Scientist: The target is a nucleoside-diphosphate sugar epimerase/dehydratase from Waltera, and the binder is a 94-residue minibinder.
Target sequence: MYNGVYTIEQYAYMHDTLMKWLKNKINGKSLGQRLLEMDISKVAIYGANELGKMVYNDIKESDVRVECFVDKNADKYSSSAEEIPVIKPSEISLLEKESYVLITPEYYFYEILTDLREKGITQERIISLAMIV
Starting binder sequence: RRERLRELLEEAREDFREIFEDDEELREEVDEFFEIMFEVLDNSGPGRIRNFLIGLLLALEAALYKNEGVDPDRYSSARQRVKDLVAKIRAENQ

Computed backbone of the complex, before any changes:
Amino acid sequence: MYNGVYTIEQYAYMHDTLMKWLKNKINGKSLGQRLLEMDISKVAIYGANELGKMVYNDIKESDVRVECFVDKNADKYSSSAEEIPVIKPSEISLLEKESYVLITPEYYFYEILTDLREKGITQERIISLAMIV
Amino acid sequence: RRERLRELLEEAREDFREIFEDDEELREEVDEFFEIMFEVLDNSGPGRIRNFLIGLLLALEAALYKNEGVDPDRYSSARQRVKDLVAKIRAENQ
């Protein structure tokens, strides 16, 4: 049962990415710095759970702007912290055109990618945590 | 570089078409996934291509795993082919 906690196999798919992220941070390289190296200066973070919030905390230390979180459970999150809005995937058209969508749940990346493309987000604007570490 | 990566992707696509040759719907999904891979290959900056391709392939492996119960031997073979491709892409740039 998935209640905001990934299964062992889901964590296994994230392990290499999380280790690379950790090694980068220890060596002084943030996710924000990686994004800027790729000419990406604005993102929406797909996934507003603990992982998404930790990704935000890394990125916010840089000049990369976080426009919003995207999460199916946006209503659950929208009233607790007022700093960054949370929108539903159905509201994805509200994103500024220059924003990239950074998908954090790698286990569900393909499903999310497909949904975003059907909603009109071009492929070059869709990235994953694994792509930037 | 880019031409070599394209050769690796084309070879894998043909292998996937063979693995799923009797399932037209899955073959179309595989073809669509490889079109995304070629978009990345053609449109991404040279320093980012490998990481983007590997990220997409890891996502494909996860999708194959989620559906493995449908046909375990076939999907396990497909997952292994993804792992082999990832290893080849990682090895291309010493």
The structures and the binding outcomes here are all computed; however plausible they look, none has been measured. The template is the best design so far, which at this point is the starting one. The first design carries I36T/K66I/R79S, with one mutation on each of the binder's second, third and fourth helices. Should we consider it a downgrade from the template?

Colleague: Yes, a large downgrade by prediction, so the template stays as it is. In the template, the binder's Ile36 packs against the target's Leu113, Arg117 and Gln123. The binder's Lys66 forms a salt bridge with the target's Glu111 and hydrogen-bonds to the backbone of the target's Tyr107. Arg79 only grazes the target's Tyr13. With all three changed, the model no longer places any of these side chains reliably. Isoleucine can't replace lysine's charge, which may be part of the problem, but the three mutations came together and the blame can't be divided.

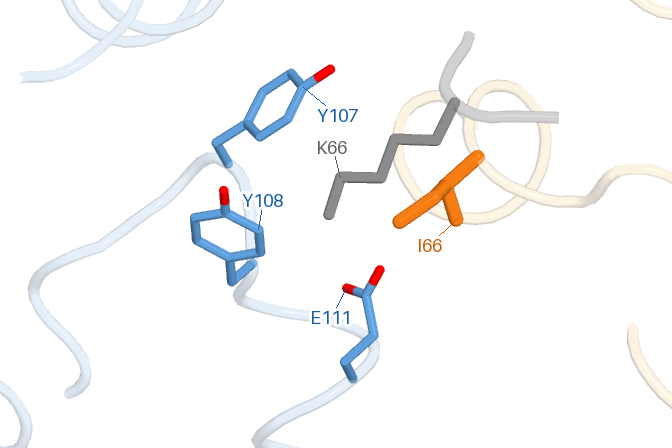
K66I laid onto the earlier design's pose, with the old side chain in gray, the new one in orange, and the target's Tyr107, Tyr108 and Glu111 in blue. Each close-up shows one of several predicted models, with close polar atoms joined by dashes; only those that persist from model to model count as bonds in the text.

Scientist: If I introduce E39D on the binder's second helix, does binding go down?

Colleague: No, it is predicted to hold steady, and the template is kept. The binder's Glu39 makes a salt bridge with the target's Arg117. Asp39 is one carbon shorter; it loses that bridge in the model and just brushes the target's Gln123. It is still negatively charged near a positive arginine, which may be why so little changes.

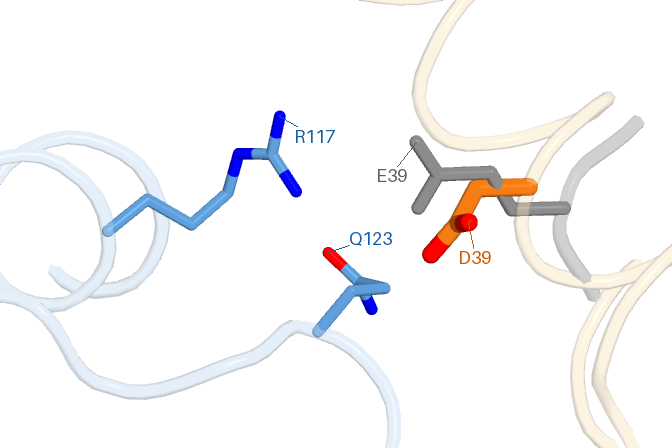
E39D, with the target's Arg117 and Gln123.

Scientist: Does E39K, at the same position, show enhanced affinity over the template?

Colleague: No, diminished, according to the prediction. The template still has Glu39 and its salt bridge to the target's Arg117. Lys39 has no dependable placement in the model. The likely reason is charge: lysine puts a positive group near the target's positive arginine, where glutamate offered an opposite one.

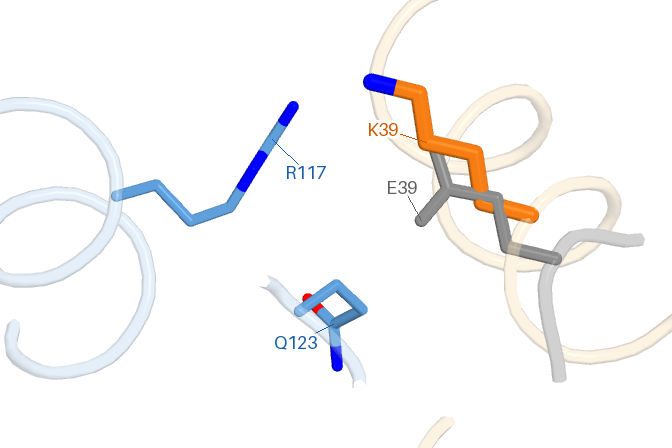
E39K, with the target's Arg117 and Gln123.

Scientist: Next is I36L, a swap between two greasy side chains on the second helix. Is that design a downgrade from the template?

Colleague: Yes, a downgrade in the predictions, and Ile36 remains. That isoleucine packs on the target's Leu113, Arg117 and Gln123, while the model can't settle where Leu36 goes. The two side chains are equally large and similarly greasy, so the difference probably lies in shape, with isoleucine branching closer to the helix.

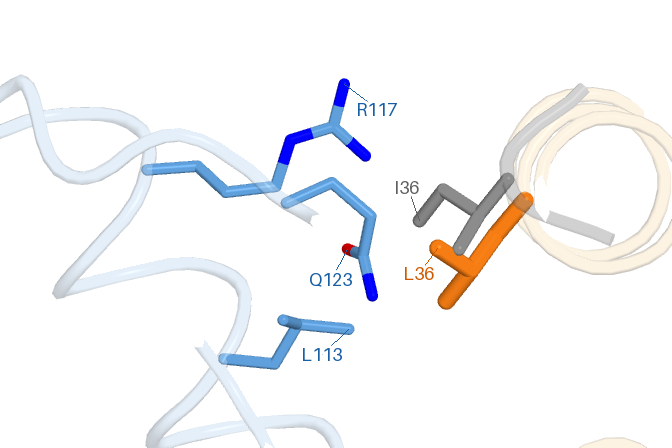
I36L, with the target's Leu113, Arg117 and Gln123.

Scientist: And if I introduce E61Y on the third helix, does binding drop?

Colleague: Yes, it is expected to drop, so Glu61 stays. The binder's Glu61 has only a glancing contact with the target's Tyr13, and the model gives Tyr61 no trustworthy position. With so little contact to lose, the interface doesn't really explain the result.

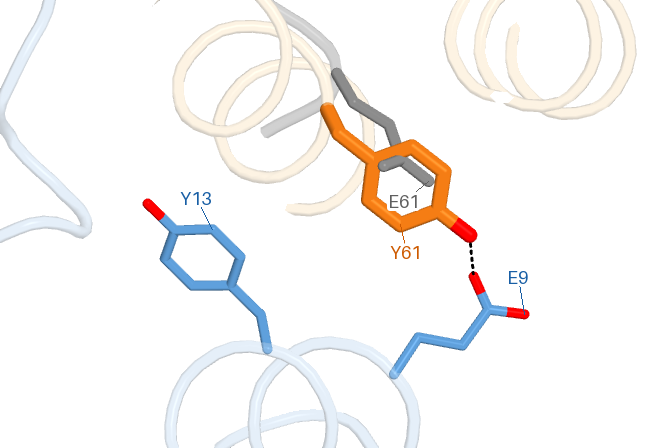
E61Y, with the target's Glu9 and Tyr13.

Scientist: The next design combines E32D/G47K/A62G. Position 32 is on the second helix, 47 in the loop after it, and 62 on the third helix. Does it show enhanced affinity over the template?

Colleague: Yes, strongly enhanced by prediction, and all three mutations go into the template. Glu32 had no steady contact with the target, whereas Asp32 hydrogen-bonds to the target's Tyr110. Gly47 had none either, but Lys47 packs on the target's Met38 and Asp39 and forms a salt bridge with Asp39. Position 62 goes the other way: Ala62 packed on the target's Tyr13 and Tyr107, and Gly62 hardly meets Tyr13. Nearby, the binder's Arg48 picks up the target's Ile40, while Ile36 loses Arg117. The new lysine-aspartate pairing is an attractive explanation, but nothing here separates the three mutations.

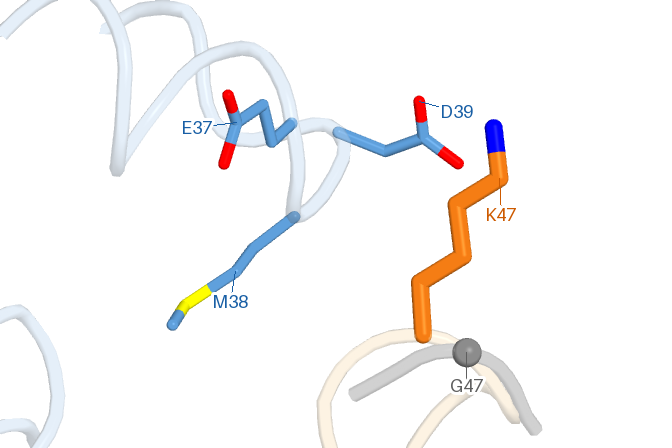
G47K, with the old binder laid onto the new pose and the target's Glu37, Met38 and Asp39.

Scientist: Now Y65R on the third helix. Would that be a downgrade from the new template?

Colleague: No, an upgrade in the predictions, so Arg65 is carried forward. In the current template, the binder's Tyr65 does little more than skim the target's Glu9. Arg65 packs on the target's Tyr13 instead. A plausible reason is that arginine's long, flat-ended side chain suits an aromatic ring.

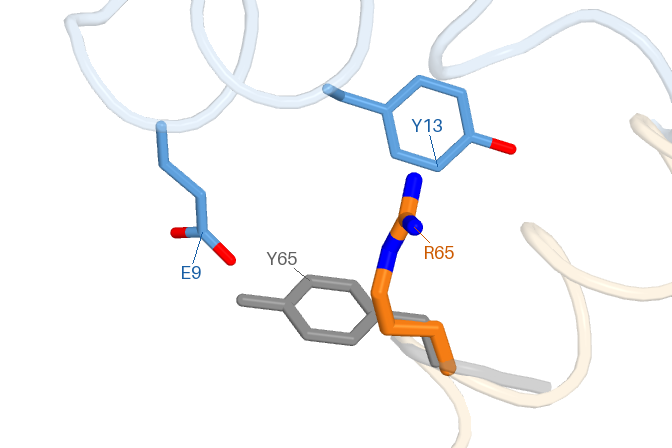
Y65R, with the target's Glu9 and Tyr13.

Scientist: If I introduce I36V, trimming that greasy side chain on the second helix, does binding go down?

Colleague: Yes, it is predicted to drop, and Ile36 is retained. In this template Ile36 packs on the target's Gln123, and Val36 packs on both Gln123 and Leu113. The contact list therefore doesn't account for the loss. Valine is one carbon smaller, so it may simply fill the space less well.

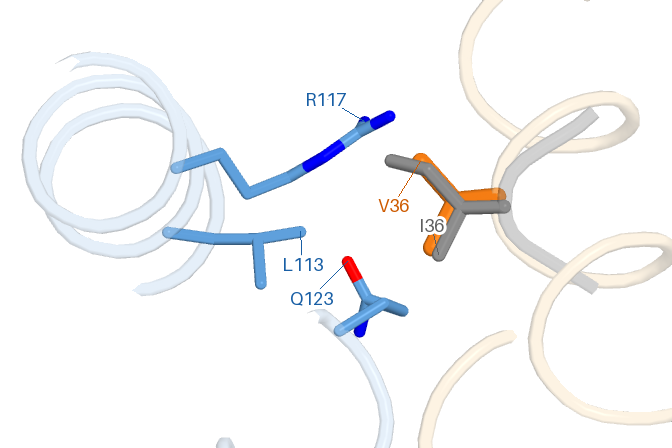
I36V, with the target's Leu113, Arg117 and Gln123.

Scientist: Does E29N, near the start of the second helix, show enhanced affinity over the template?

Colleague: No, severely diminished in the predictions, and Glu29 stays. It packs on the target's Tyr110, while Asn29 scarcely reaches that ring. Other contacts go too: the binder's Asp32 loses its hydrogen bond to Tyr110, and Lys47 loses its packing on the target's Met38 and Asp39. Asparagine is both shorter and uncharged, and this design alone can't say which matters.

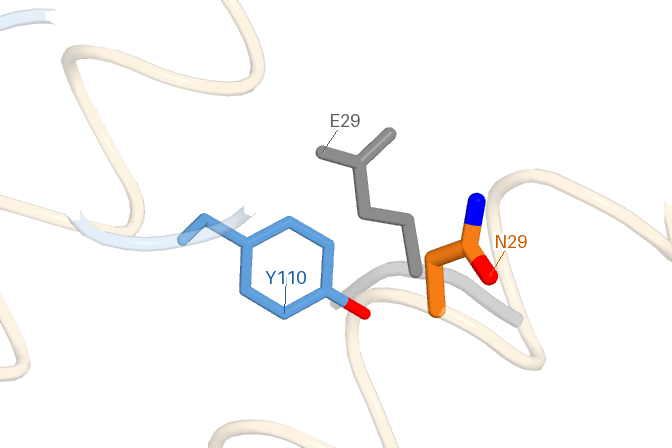
E29N, with the target's Tyr110.

Scientist: What about K66Q on the third helix? Should we call it a downgrade from the template?

Colleague: Yes, a large one by prediction, so Lys66 is kept. Lys66 pairs with the target's Glu111 and hydrogen-bonds to the backbone of Tyr107, besides packing on Tyr107. Gln66 keeps only the packing. The binder's Glu29 and Asp32 also lose their contacts with the target's Tyr110, and a few new contacts elsewhere don't make up for it. Glutamine has no charge to offer Glu111, which probably contributes.

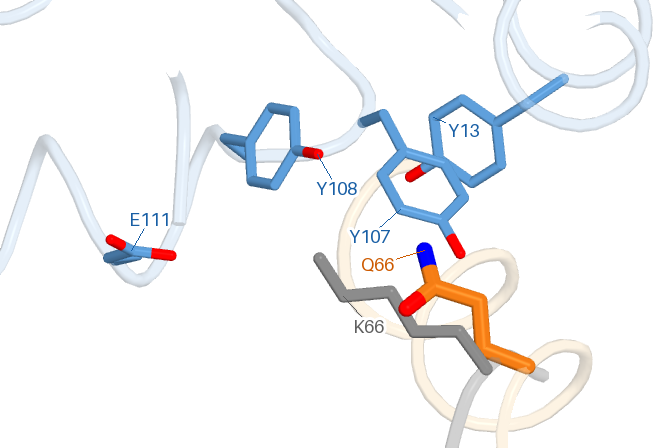
K66Q, with the target's Tyr13, Tyr107, Tyr108 and Glu111.

Scientist: If I introduce F52R on the third helix, does binding go down?

Colleague: Yes, it is expected to fall a long way, and Phe52 remains. The binder's Phe52 packs on the target's Ile127 and Met131. Arg52 keeps Met131 and gains a salt bridge with the target's Glu124, plus a hydrogen bond to that residue's backbone. The binder's Lys47 and Asn51, however, both lose the target's Met38. A charged side chain is probably a poor substitute for a greasy ring beside isoleucine and methionine, even with a new salt bridge.

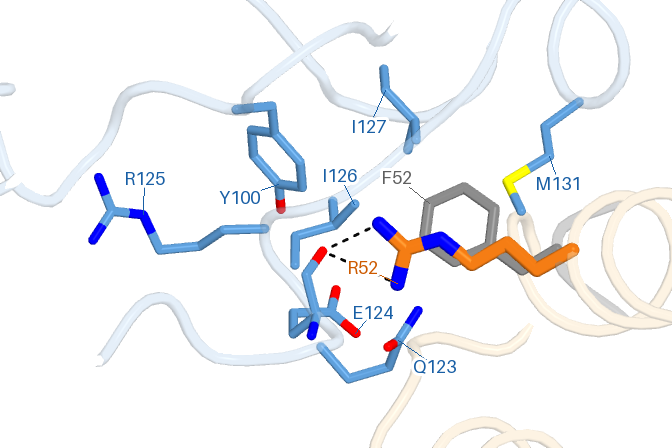
F52R, with the target's Tyr100, Gln123, Glu124, Arg125, Ile126, Ile127 and Met131.

Scientist: Back on the second helix, does E39M show enhanced affinity over the template?

Colleague: No, greatly diminished by prediction, so Glu39 stays. Met39 packs on the target's Gln123 but gives up the salt bridge with Arg117. The binder's Lys47 also loses Met38, and Arg48 loses Ile40. The three replacements fit one reading: aspartate keeps the negative charge and holds level, while lysine and methionine lack it and fall.

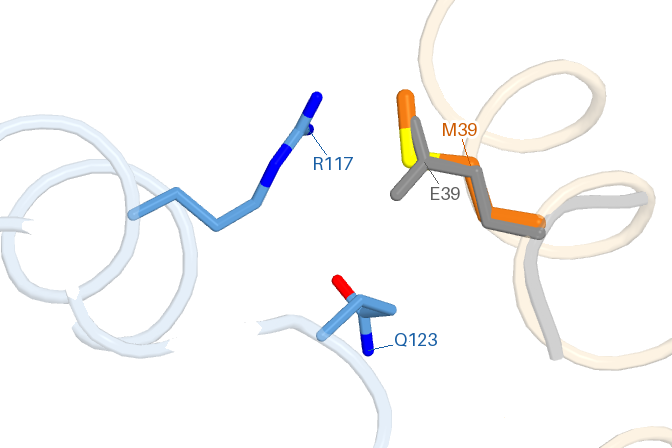
E39M, with the target's Arg117 and Gln123.

Scientist: E29Q returns to the start of the second helix. Is that design a downgrade from the template?

Colleague: No, essentially a lateral move in the predictions, so the template keeps Glu29. Gln29 packs on the target's Tyr110 just as Glu29 does, and the binder's Phe52 gains contact with Met38. Glutamine matches glutamate's length without its charge. Set beside the shorter asparagine, that suggests reach matters more than charge here.

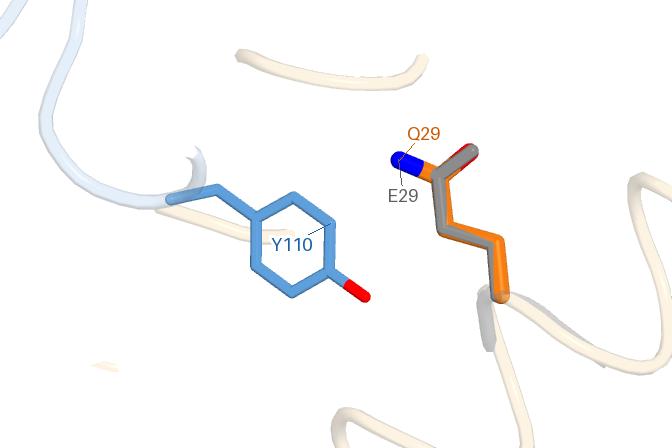
E29Q, with the target's Tyr110.

Scientist: Then a triple, F33H/N51Y/A59F, with the first on the second helix and the others on the third. Does binding go down?

Colleague: Yes, by a large margin in the predictions, and none of the three is adopted. In the template, the binder's Phe33 packs on the target's Tyr110, Asn51 on Met38, and Ala59 on Phe109. The model can't position any of the replacements with confidence. Two of them add a bulky ring where a smaller side chain sat, so crowding is possible, but the mutations can't be judged separately.

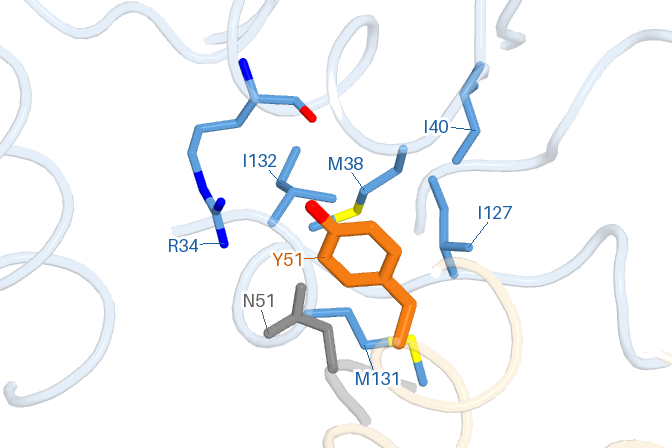
N51Y laid onto the earlier design's pose, with the target's Arg34, Met38, Ile40, Ile127, Met131 and Ile132.

Scientist: Does L56K, in the middle of the third helix, show enhanced affinity over the template?

Colleague: No, it is predicted to be much weaker, and Leu56 is kept. Leu56 packs on the target's Phe109 and Met131, both greasy. Lys56 finds no convincing position. A positive charge is probably unwelcome among such side chains.

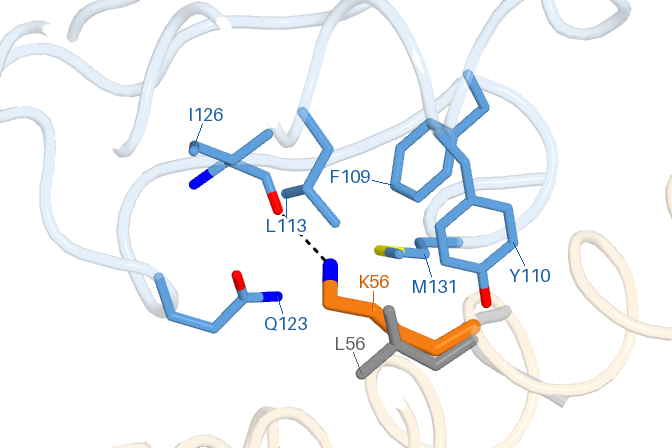
L56K, with the target's Phe109, Tyr110, Leu113, Gln123, Ile126 and Met131.

Scientist: F52G removes the side chain at position 52 altogether. Would you consider it a downgrade from the template?

Colleague: Yes, a downgrade by prediction, so Phe52 stays. The binder's Phe52 covers the target's Ile127 and Met131, whereas Gly52 retains only a faint touch on Met131. Losing that greasy surface is the likely cost, which agrees with the arginine result at this position.

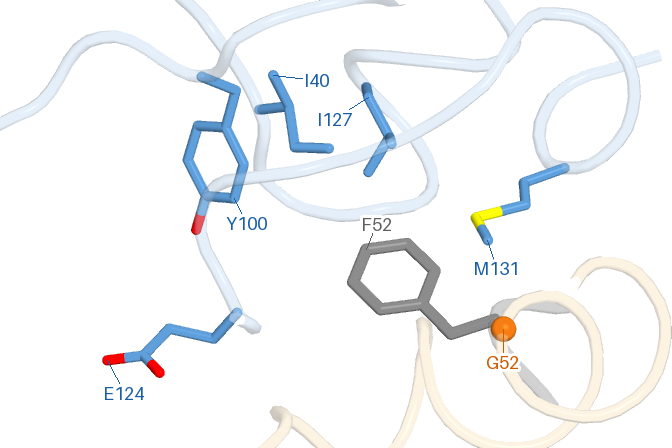
F52G, with the target's Ile40, Tyr100, Glu124, Ile127 and Met131.

Scientist: If I introduce A59L/G62D, two mutations on the third helix, does binding drop?

Colleague: Yes, it is predicted to drop sharply, and both are left out. Yet Leu59 still packs on the target's Phe109, as Ala59 does, and Asp62 packs on Tyr13, which Gly62 hardly meets. The one listed loss is the binder's Glu29 coming off the target's Tyr110. These contacts don't explain so large a fall, nor do they show which mutation is responsible.

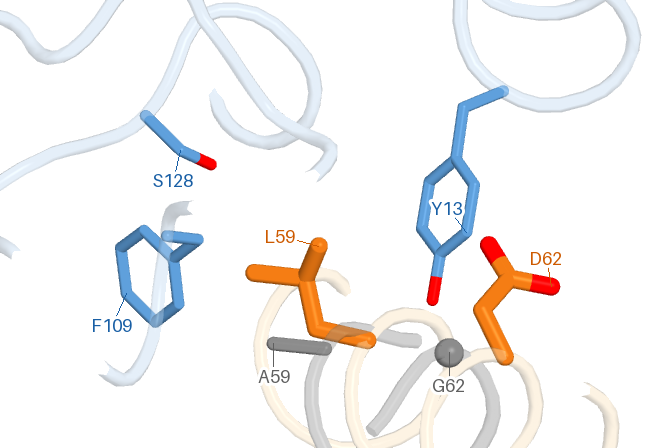
A59L and G62D, with the target's Tyr13, Phe109 and Ser128.

Scientist: Does A59H, at that same helix position, show enhanced affinity over the template?

Colleague: Yes, enhanced in the predictions, and His59 joins the template. Ala59 packs only on the target's Phe109. His59 keeps that contact, adds packing on Glu106 and Ser128, and hydrogen-bonds to Ser128. The binder's Asn43 also gains contact with the target's Glu124. Histidine probably suits the spot because it is both aromatic and polar, with a ring for Phe109 and a hydrogen bond for Ser128.

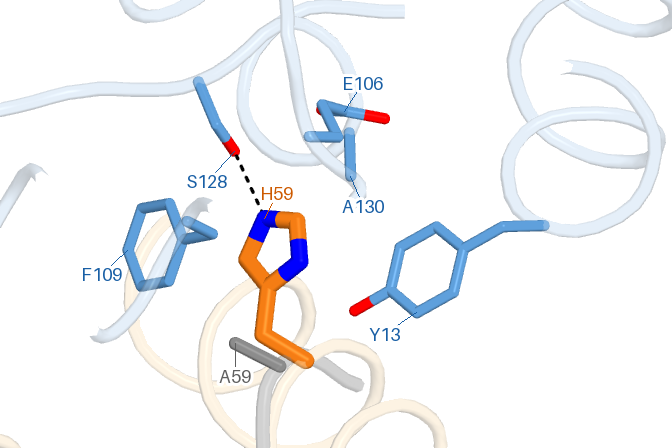
A59H, with the target's Tyr13, Glu106, Phe109, Ser128 and Ala130.

Scientist: Now E14A/R48Q, on the first and third helices. Is this design a downgrade from the template?

Colleague: No, an upgrade by prediction, so both mutations are carried forward. Position 14 has no steady contact with the target before or after. The binder's Arg48 and Gln48 both hydrogen-bond to the target's Tyr100 and to the backbone of Met38. Gln48 gives up packing on Ile40, and the binder's Lys47 no longer packs on Asp39. Nothing in the contacts accounts for the gain, and the two mutations aren't separated.

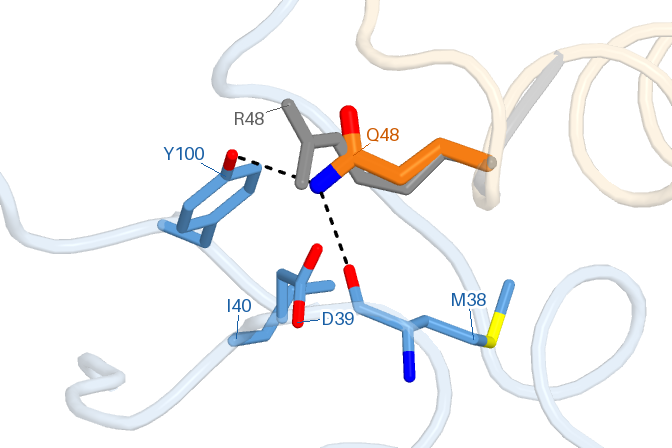
R48Q, with the target's Met38, Asp39, Ile40 and Tyr100.

Scientist: Which design finishes as the best, and what does it carry?

Colleague: It is this one, predicted to be far better than the starting design. It carries E14A, E32D, G47K, R48Q, A59H, A62G and Y65R.
Final binder sequence: RRERLRELLEEARADFREIFEDDEELREEVDDFFEIMFEVLDNSGPKQIRNFLIGLLLHLEGALRKNEGVDPDRYSSARQRVKDLVAKIRAENQ

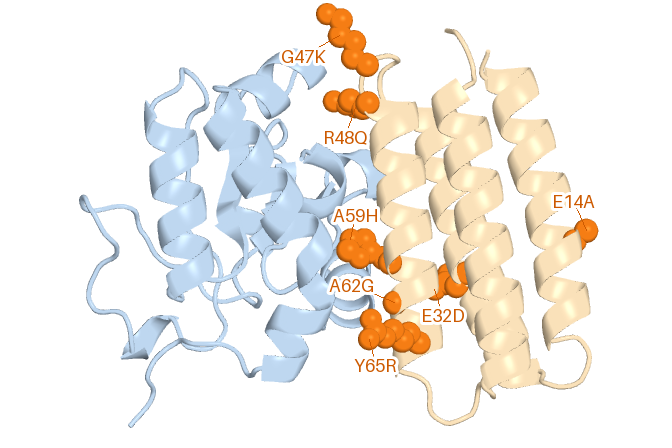
The whole final complex, with the target in pale blue, the binder in pale orange, and the side chains that differ from the start as orange spheres.

Scientist: So what does this target want from a binder?

Colleague: The predictions favor a greasy core with well-placed charges and polar groups around it. For the core, keep Phe52 against the target's Ile127 and Met131, and Leu56 against Phe109 and Met131. Arginine or glycine at 52 and lysine at 56 all cost binding in the model. Keep isoleucine at 36, by the target's Leu113 and Gln123, since even leucine and valine fall short. Phe33 on the target's Tyr110 and Asn51 on Met38 also look worth keeping, though they were changed only within a losing group.

Around the core, match charge and reach. Position 66 wants lysine, near the target's Glu111 and Tyr107. Position 39 wants an acid near Arg117, and either glutamate or aspartate will do. Position 29 wants a side chain long enough to pack on Tyr110, so glutamate or glutamine rather than asparagine. Histidine suits 59, where it meets Phe109 and Ser128; leucine and phenylalanine there appeared only in losing combinations. Arginine is favored over tyrosine at 65, although its contact isn't among the confident ones in the final model.

Some lessons stay tied together. Asp32, Lys47 and Gly62 are favored as a set, with Lys47 facing the target's Asp39, and Gln48 is favored alongside Ala14. What to avoid is clearer: charge in the greasy core, a positive or neutral side chain at 39, the loss of lysine at 66, and tyrosine at 61.